Engineer: The target is non-specific lipid-transfer protein 1 from Pisum sativum: ALSCGTVSADMAPCVTYLQAPNNASPPPPCCAGVKKLLAAATTTPDRQAACNCLKSAAGSIPKLNTNNAAALPGKCGVSIPYKISTSTNCNTVR

The starting nanobody, numbered sequentially along its chain, is: QVQLVESGGGLVQAGGSLRLSCAASGRTDSIFIMGWYRQAPGKQRELVAAISEFGATKYGDFVKGRFTISRGNAKNTVYLQMNSLSVEDTAVYYCAAKEWDIGYGGPNWDLDYAYWGQGTQVTVSS

Co-folded model of the target and the binder:
């Protein structure tokens, strides 16, 4: 099963982008981590686990910029089936 | 499992400073929060400071800006910089660590710390 330690490591390079002012660009290691996370989440339980880990991680980031979090998948050229947010309902992720 | 080793305690005069260190080893990727508790004789253990995986912090009310928690470069080490110490700060200081809180939207600072160090004595003389 996908662990929060693994999810955290994949997303760690994104923290500076997630704390940056609006219109920042994610650094290349951030987008690489997002893609690695998506590739590892191959089942519905994996995707729900990743969602829950990211939910907890979002609350661990001081001064999280919610606009940057929402824009992250698009700026990395990927689709994620949930928001990166402290309030995401991960039970709806399929 | 996770093991926690404290260092940096000792004797210091009132008004002085100390820096405590805590190094975590073992399965450290499971850790979401690391922090410091203290216990003086006859008192209940109380939160001093905690820091989460990506840097959110919580301080006990008595800290009043005198202490700062920070994380080392490797993320398996946390530091507590203690300034303006008074006799009331005399206690055993314990490092503690907590695993990920899945699905809660952030750190739960006050409950379910699974790992504890053996403690380091801080004594503040008048």
């Amino acid at each position: 099963a996908l662990s929060c330690g693994t999810v955290s490591a994949d997303m760690a390079p994104c923290v500076t982008y997630l704390q940056a002012p609006n219109n920042a660009s994610p650094p290349p290691p951030c987008c690489a981590g997002v893609k690695k996370l998506l590739a590892a989440a191959t089942t519905t339980p994996d995707r729900q686990a990743a969602c829950n880990c990211l939910k907890s991680a979002a609350g661990s980031i001081p001064k999280l910029n919610t606009n940057n979090a929402a824009a992250l998948p698009g700026k990395c050229g990927v689709s994620i089936p949930y928001k990166i947010s402290t309030s995401t309902n991960c039970n709806t992720v399929r | 499992q996770v093991q926690l080793v404290e260092s940096g305690g000792g004797l210091v005069q009132a008004g002085g400073s100390l820096r405590l260190s805590c190094a975590a080893s073992g399965r450290t990727d499971s850790i979401f929060i690391m922090g410091w508790y203290r216990q003086a004789p006859g008192k209940q253990r109380e939160l001093v400071a905690a820091i989460s995986e990506f840097g959110a912090t919580k301080y006990g009310d008595f800290v009043k800006g005198r202490f700062t928690i920070s994380r080392g470069n490797a993320k398996n080490t946390v530091y507590l910089q203690m300034n303006s110490l008074s006799v009331e700060d005399t206690a055993v200081y314990y490092c503690a660590a907590k695993e990920w809180d899945i699905g809660y939207g952030g750190p739960n600072w006050d409950l379910d710390y699974a790992y504890w160090g053996q403690g380091t004595q801080v004594t503040v003389s008048s």

Analyst: All structures and binding outcomes here are predictions, with no experimental measurements behind them.

Engineer: What does S to A at position 52, in the binder's CDR2, do?

Analyst: It is predicted to boost binding, and this becomes the working design. The serine hydrogen-bonds to the side chain and backbone of target S60, while alanine simply rests against that residue. Perhaps those bonds do not repay the cost of taking the hydroxyl out of water.

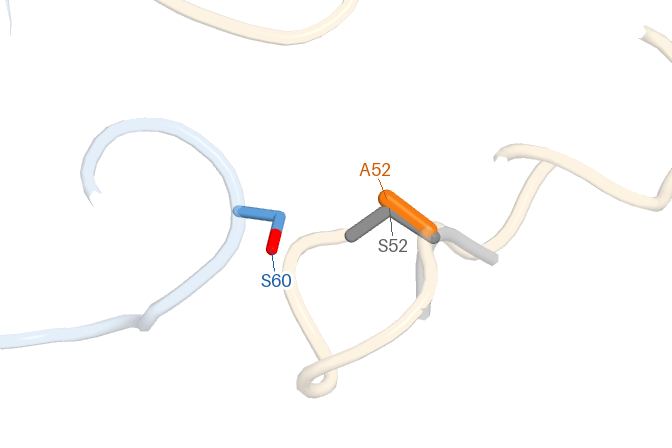
S to A at position 52 beside target S60, with the old side chain gray, the new one orange and the target's residues blue. Only one of the repeated predictions is pictured each time, with dashes for its possible hydrogen bonds; a bond that most other predictions lack is treated as absent in the text.

Engineer: What about A to G at position 52, with I to D at 102 and G to K at 106 in CDR3?

Analyst: That comes out far behind in the prediction, so the working design stands. Beforehand, binder A52 meets target S60, binder I102 lies against target C4 and N52, and binder G106 only grazes the surface. Afterward, the binder cannot be placed reliably. A charge replacing a nonpolar contact could be costly, but no substitution can be singled out.

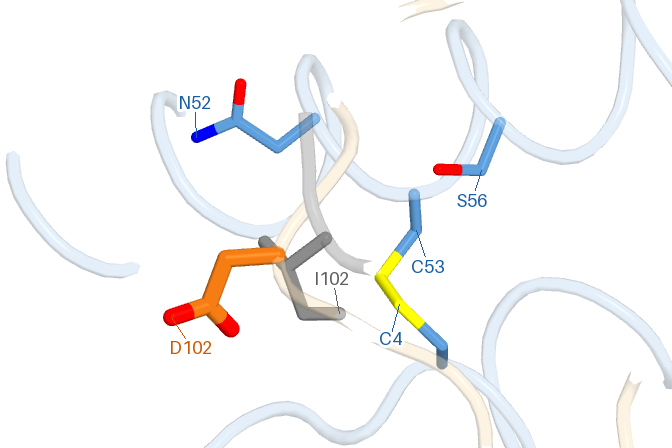
I to D at position 102, with target C4, N52, C53 and S56.

Engineer: And E to Q at position 53, in CDR2?

Analyst: Predicted binding is about the same, and E53 stays. Both side chains hydrogen-bond to target S8, suggesting that this contact needs no negative charge. A new bond from the backbone of binder G103 to target K55 brings no evident benefit.

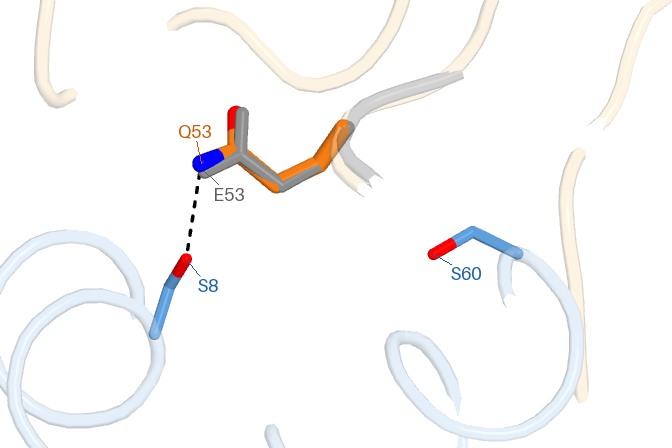
E to Q at position 53, with target S8 and S60.

Engineer: How does G to T at position 55, in the same loop, fare?

Analyst: The modelled interface deteriorates, so glycine is kept. The backbone-to-backbone hydrogen bond with target S60 survives, and binder A56 gains contact with target P62, so the contacts do not explain the loss. The loop may need a backbone shape that is easy for glycine and awkward for branched threonine.

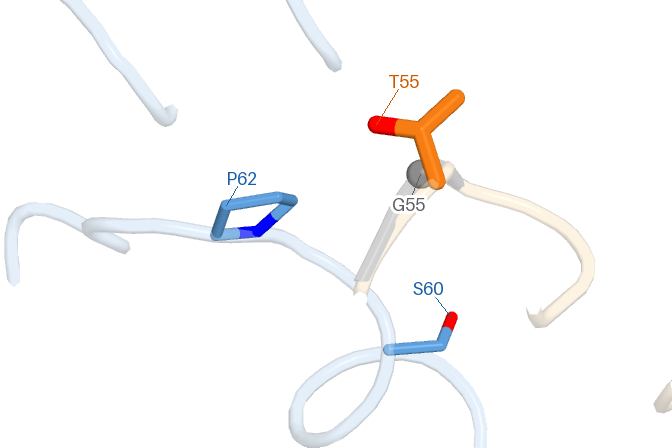
G to T at position 55, with target S60 and P62.

Engineer: Suppose we combine A to S at position 56 in CDR2 with Y to A at 104 and D to P at 112 in CDR3.

Analyst: That comes out slightly ahead in the prediction, and all three carry forward. Binder S56 keeps alanine's contacts with target S60 and adds a side-chain hydrogen bond to its backbone. Where binder Y104 only brushes target S56, A104 bonds to it through its own backbone. Binder E53 also settles against target S8, while position 112 makes no lasting contact either way. The added bonds may help, though the credit cannot be divided.

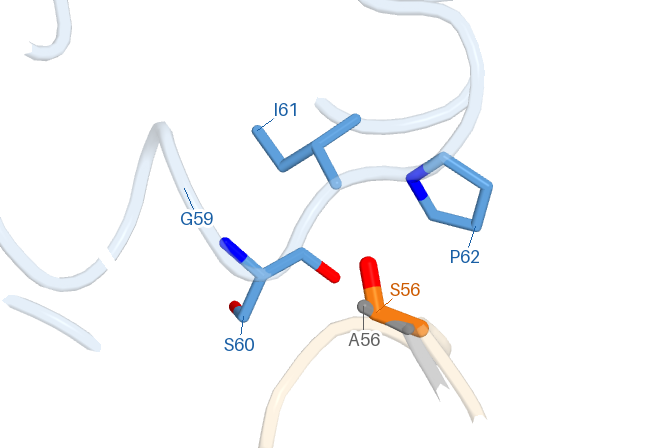
A to S at position 56, with target G59, S60, I61 and P62.

Engineer: What happens with E to D at position 99, in CDR3?

Analyst: It probably comes out behind in the prediction and is not adopted. Neither residue has a steady contact with the target, so any cost of the shorter side chain may be indirect, perhaps through the loop's shape.

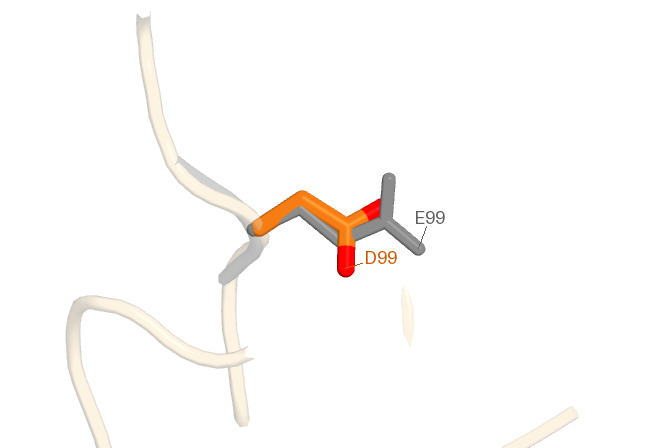
E to D at position 99, with no target residue close enough to draw.

Engineer: Take F to N at position 32 in CDR1, with I to V at 102 and G to D at 105 in CDR3.

Analyst: The combination is predicted to be severely damaging and is dropped. In the working design, binder F32 covers target S56 and S60, binder I102 meets target C4 and N52, and binder G105 skims the surface. The variant has no dependable binding arrangement. Losing the aromatic ring or adding a charge near the target might be responsible, but the effects are entangled.

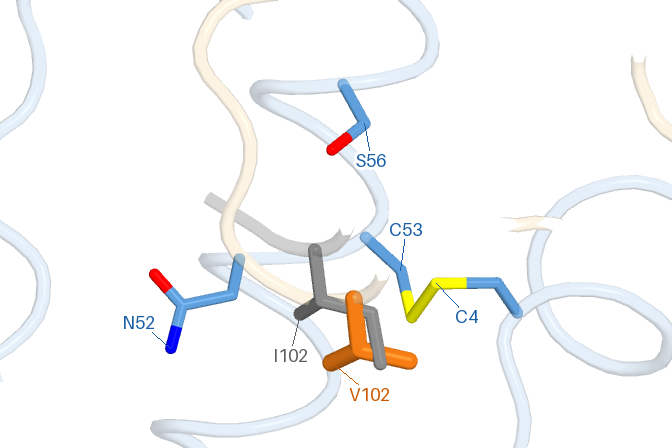
I to V at position 102, with target C4, N52, C53 and S56.

Engineer: What does G to K at position 106 do by itself?

Analyst: This design is predicted to bind more tightly and becomes the working design. Glycine lightly touches target K55, S56 and G59, and lysine only grazes G59, so the contacts offer no clear reason. Lysine might restrict a flexible loop. The earlier loss involving this substitution now seems more likely to stem from its companions at 52 and 102.

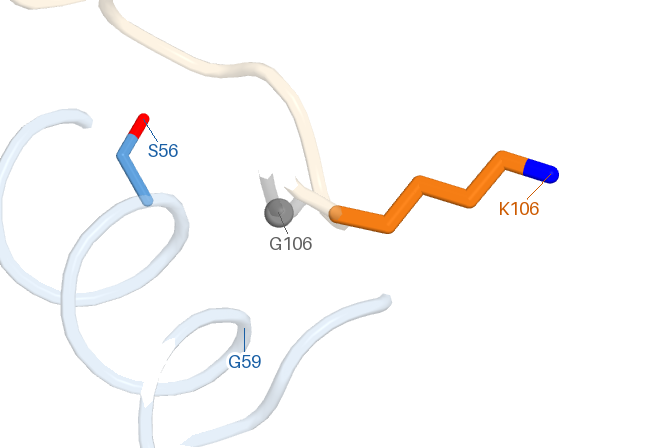
G to K at position 106, with target S56 and G59.

Engineer: And A to S at position 104, in CDR3?

Analyst: It is predicted to be tolerated without gain, so alanine remains. Both residues hydrogen-bond to target S56 through their backbone, which may be why an added hydroxyl matters little.

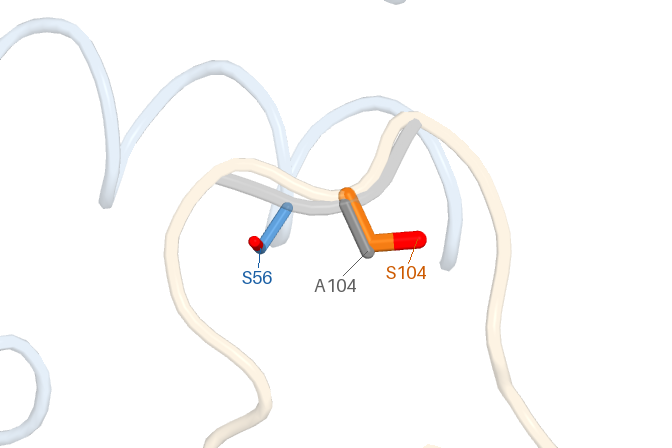
A to S at position 104, with target S56.

Engineer: How about F to L at position 54 in CDR2, with G to T at 105 and K to Y at 106 in CDR3?

Analyst: Together they are predicted to diminish binding, and none is kept. Binder F54 lies across target S8, A12, V15, A57, S60 and I61, a largely nonpolar patch suited to a broad ring. Leucine reaches all but S8. Binder T105 now presses on target T86, and binder Y106 brushes target G59 and T86. Elsewhere, binder W100 gains target G5, but binder G103 loses its backbone bond with target N52. Reduced coverage or a shifted CDR3 could each contribute.

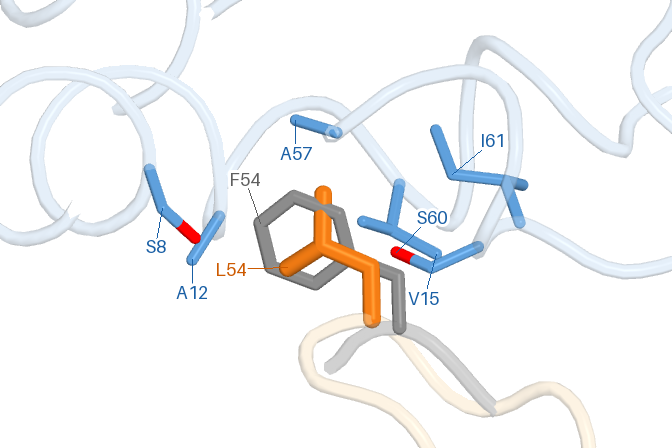
F to L at position 54, with target S8, A12, V15, A57, S60 and I61.

Engineer: What about G to Y at position 105 alone?

Analyst: That design is predicted to bind more weakly, so glycine stays. Glycine skims target K55, G59 and T86, whereas tyrosine leans on T86, and binder F54 gains contact with target M11. Since the extra contacts do not pay off, I infer that the loop benefits from glycine's small size or flexibility here.

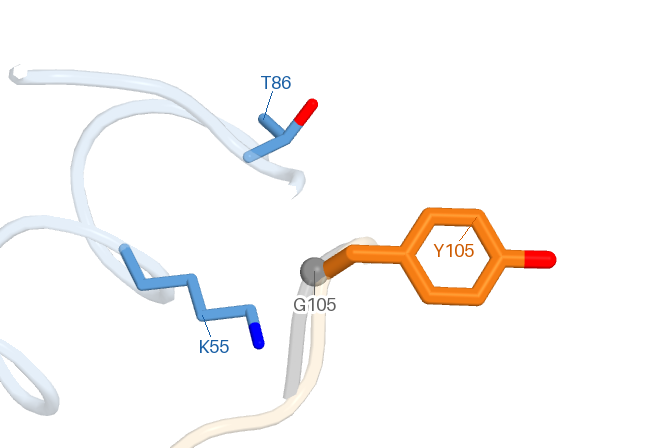
G to Y at position 105, with target K55 and T86.

Engineer: Does A to P at position 114, toward the end of CDR3, change anything?

Analyst: It comes out about level in the prediction and is not carried forward. Neither residue engages the target steadily, and the loop appears to accommodate proline's rigidity here.

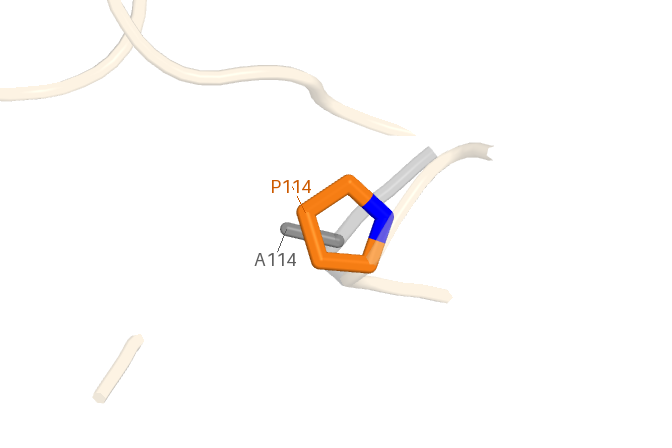
A to P at position 114, with no target residue close enough to draw.

Engineer: And I to V at position 102 on its own?

Analyst: Predicted binding hardly changes, and the working design keeps isoleucine. Valine is smaller but still branched and nonpolar, and it fits against the same target residues, C4 and N52. That points toward the substitutions at 32 and 105 in the earlier combination containing valine.

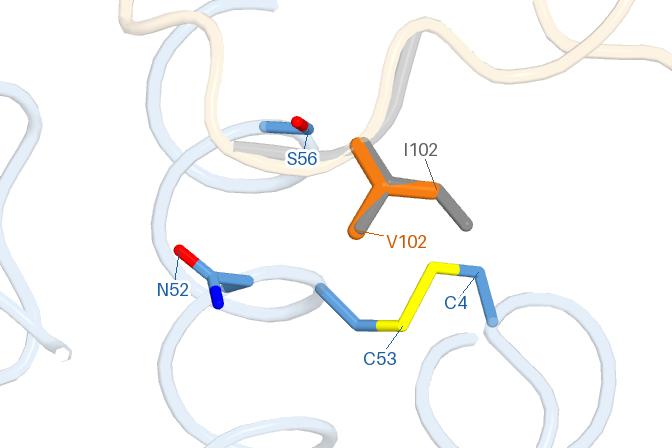
I to V at position 102, with target C4, N52, C53 and S56.

Engineer: What comes of P to L at position 107, in CDR3?

Analyst: It is predicted to be tolerated, with no advantage, so proline stays. Proline sits against target G59, and leucine extends that contact to target S60. Either nonpolar side chain seems able to cover this spot.

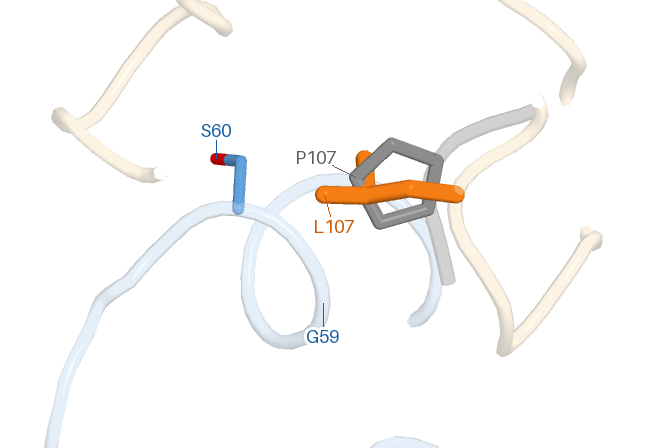
P to L at position 107, with target G59 and S60.

Engineer: And P to T at position 107?

Analyst: The modelled interface deteriorates slightly, and proline again remains. Threonine trades the packing against target G59 for a hydrogen bond to its backbone. Taken with leucine, this suggests that nonpolar contact is worth a little more here than a bond that competes with water.

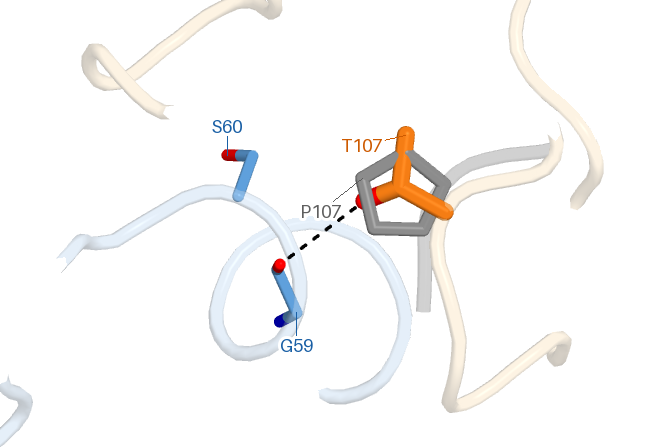
P to T at position 107, with target G59 and S60.

Engineer: Consider a substitution in each CDR: F to N at position 32, A to S at 52 and D to N at 101.

Analyst: That design is predicted to bind far more weakly and is set aside. Binder N32 hydrogen-bonds to target S60 but lacks the ring's packing on target S56 and S60. Binder S52 adds a bond to the backbone of target S60, and binder N101 keeps the backbone bond to target S56. Meanwhile, binder F54, G55 and S56 all lose their backbone bonds to target S60, so the new polar contacts seem a poor exchange. Restoring serine at 52 undoes an earlier gain and probably contributes, but its share is unknown.

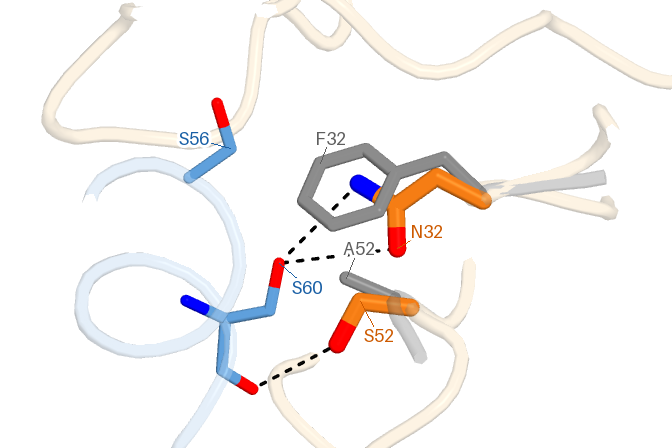
F to N at position 32 and A to S at position 52, with target S56 and S60.

Engineer: What about G to N at position 55 in CDR2, with I to W at 102 and G to W at 105 in CDR3?

Analyst: It falls far behind in the prediction, leaving the working design unchanged. Beforehand, binder G55 bonds to the backbone of target S60, binder I102 touches target C4 and N52, and binder G105 passes close to the surface. No trustworthy placement emerges afterward. The tryptophans may be too bulky, and replacing the glycines may strain the loops, but these causes cannot be separated.

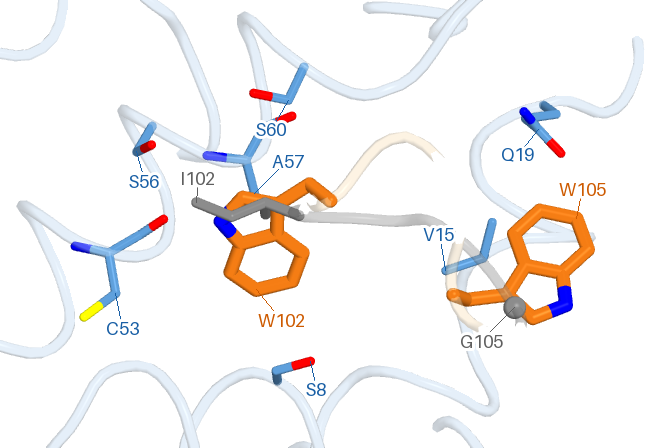
I to W at position 102 and G to W at position 105, with the old binder laid onto the new pose beside target S8, V15, Q19, C53, S56, A57 and S60.

Engineer: How does E to H at position 53, in CDR2, compare?

Analyst: The prediction is essentially a tie, so glutamate is retained. Histidine likewise hydrogen-bonds to and rests against target S8, although binder I102 loses contact with target C4. As with glutamine, another hydrogen-bonding side chain seems to serve.

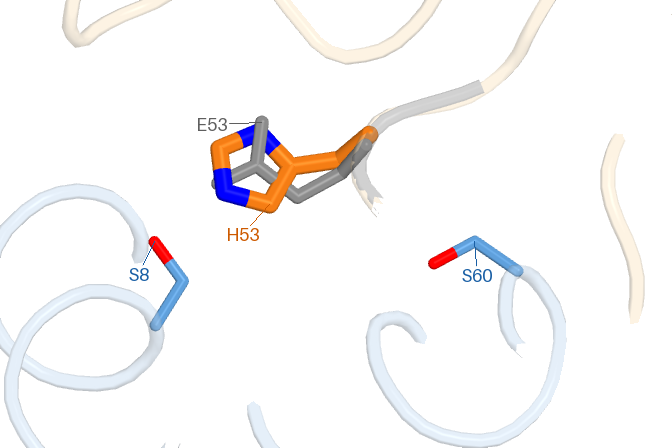
E to H at position 53, with target S8 and S60.

Engineer: Which design is best overall?

Analyst: The working design, which comes out far ahead of the start in the prediction. It carries S to A at position 52, A to S at 56, Y to A at 104, G to K at 106 and D to P at 112: QVQLVESGGGLVQAGGSLRLSCAASGRTDSIFIMGWYRQAPGKQRELVAAIAEFGSTKYGDFVKGRFTISRGNAKNTVYLQMNSLSVEDTAVYYCAAKEWDIGAGKPNWDLPYAYWGQGTQVTVSS

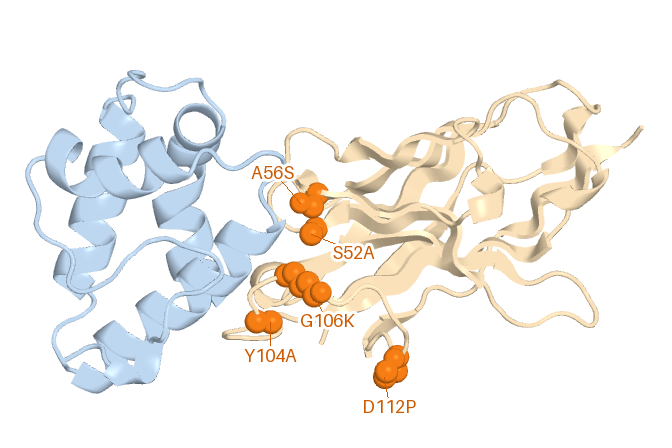
The whole final complex, with the target pale blue, the binder pale orange and the side chains that differ from the start as orange spheres.

Engineer: So what does this target want from a binder?

Analyst: The predictions favor backbone hydrogen bonds surrounded by nonpolar packing. Binder positions 54 to 56 bond to target S60, and binder positions 101, 103 and 104 bond to target S56, with 103 also reaching target N52. Around them, binder F54 covers the patch including target A12, V15 and I61, binder F32 covers target S56 and S60, and binder W100 lies on target C4, S8, S56 and A57. These aromatics look worth keeping, though no design isolates their contributions.

On the binder, the predictions also favor alanine at 52, a hydrogen-bonding side chain at 53, glycine at 55 and 105, isoleucine or valine at 102, lysine at 106, and proline or leucine at 107. Serine at 56 and a small residue at 104 fit, with support only as part of a combination. They argue against larger residues in place of those glycines and, less certainly, against charge or great bulk at 102. They also discourage gaining a side-chain hydrogen bond at the expense of packing or of the backbone bonds to target S60.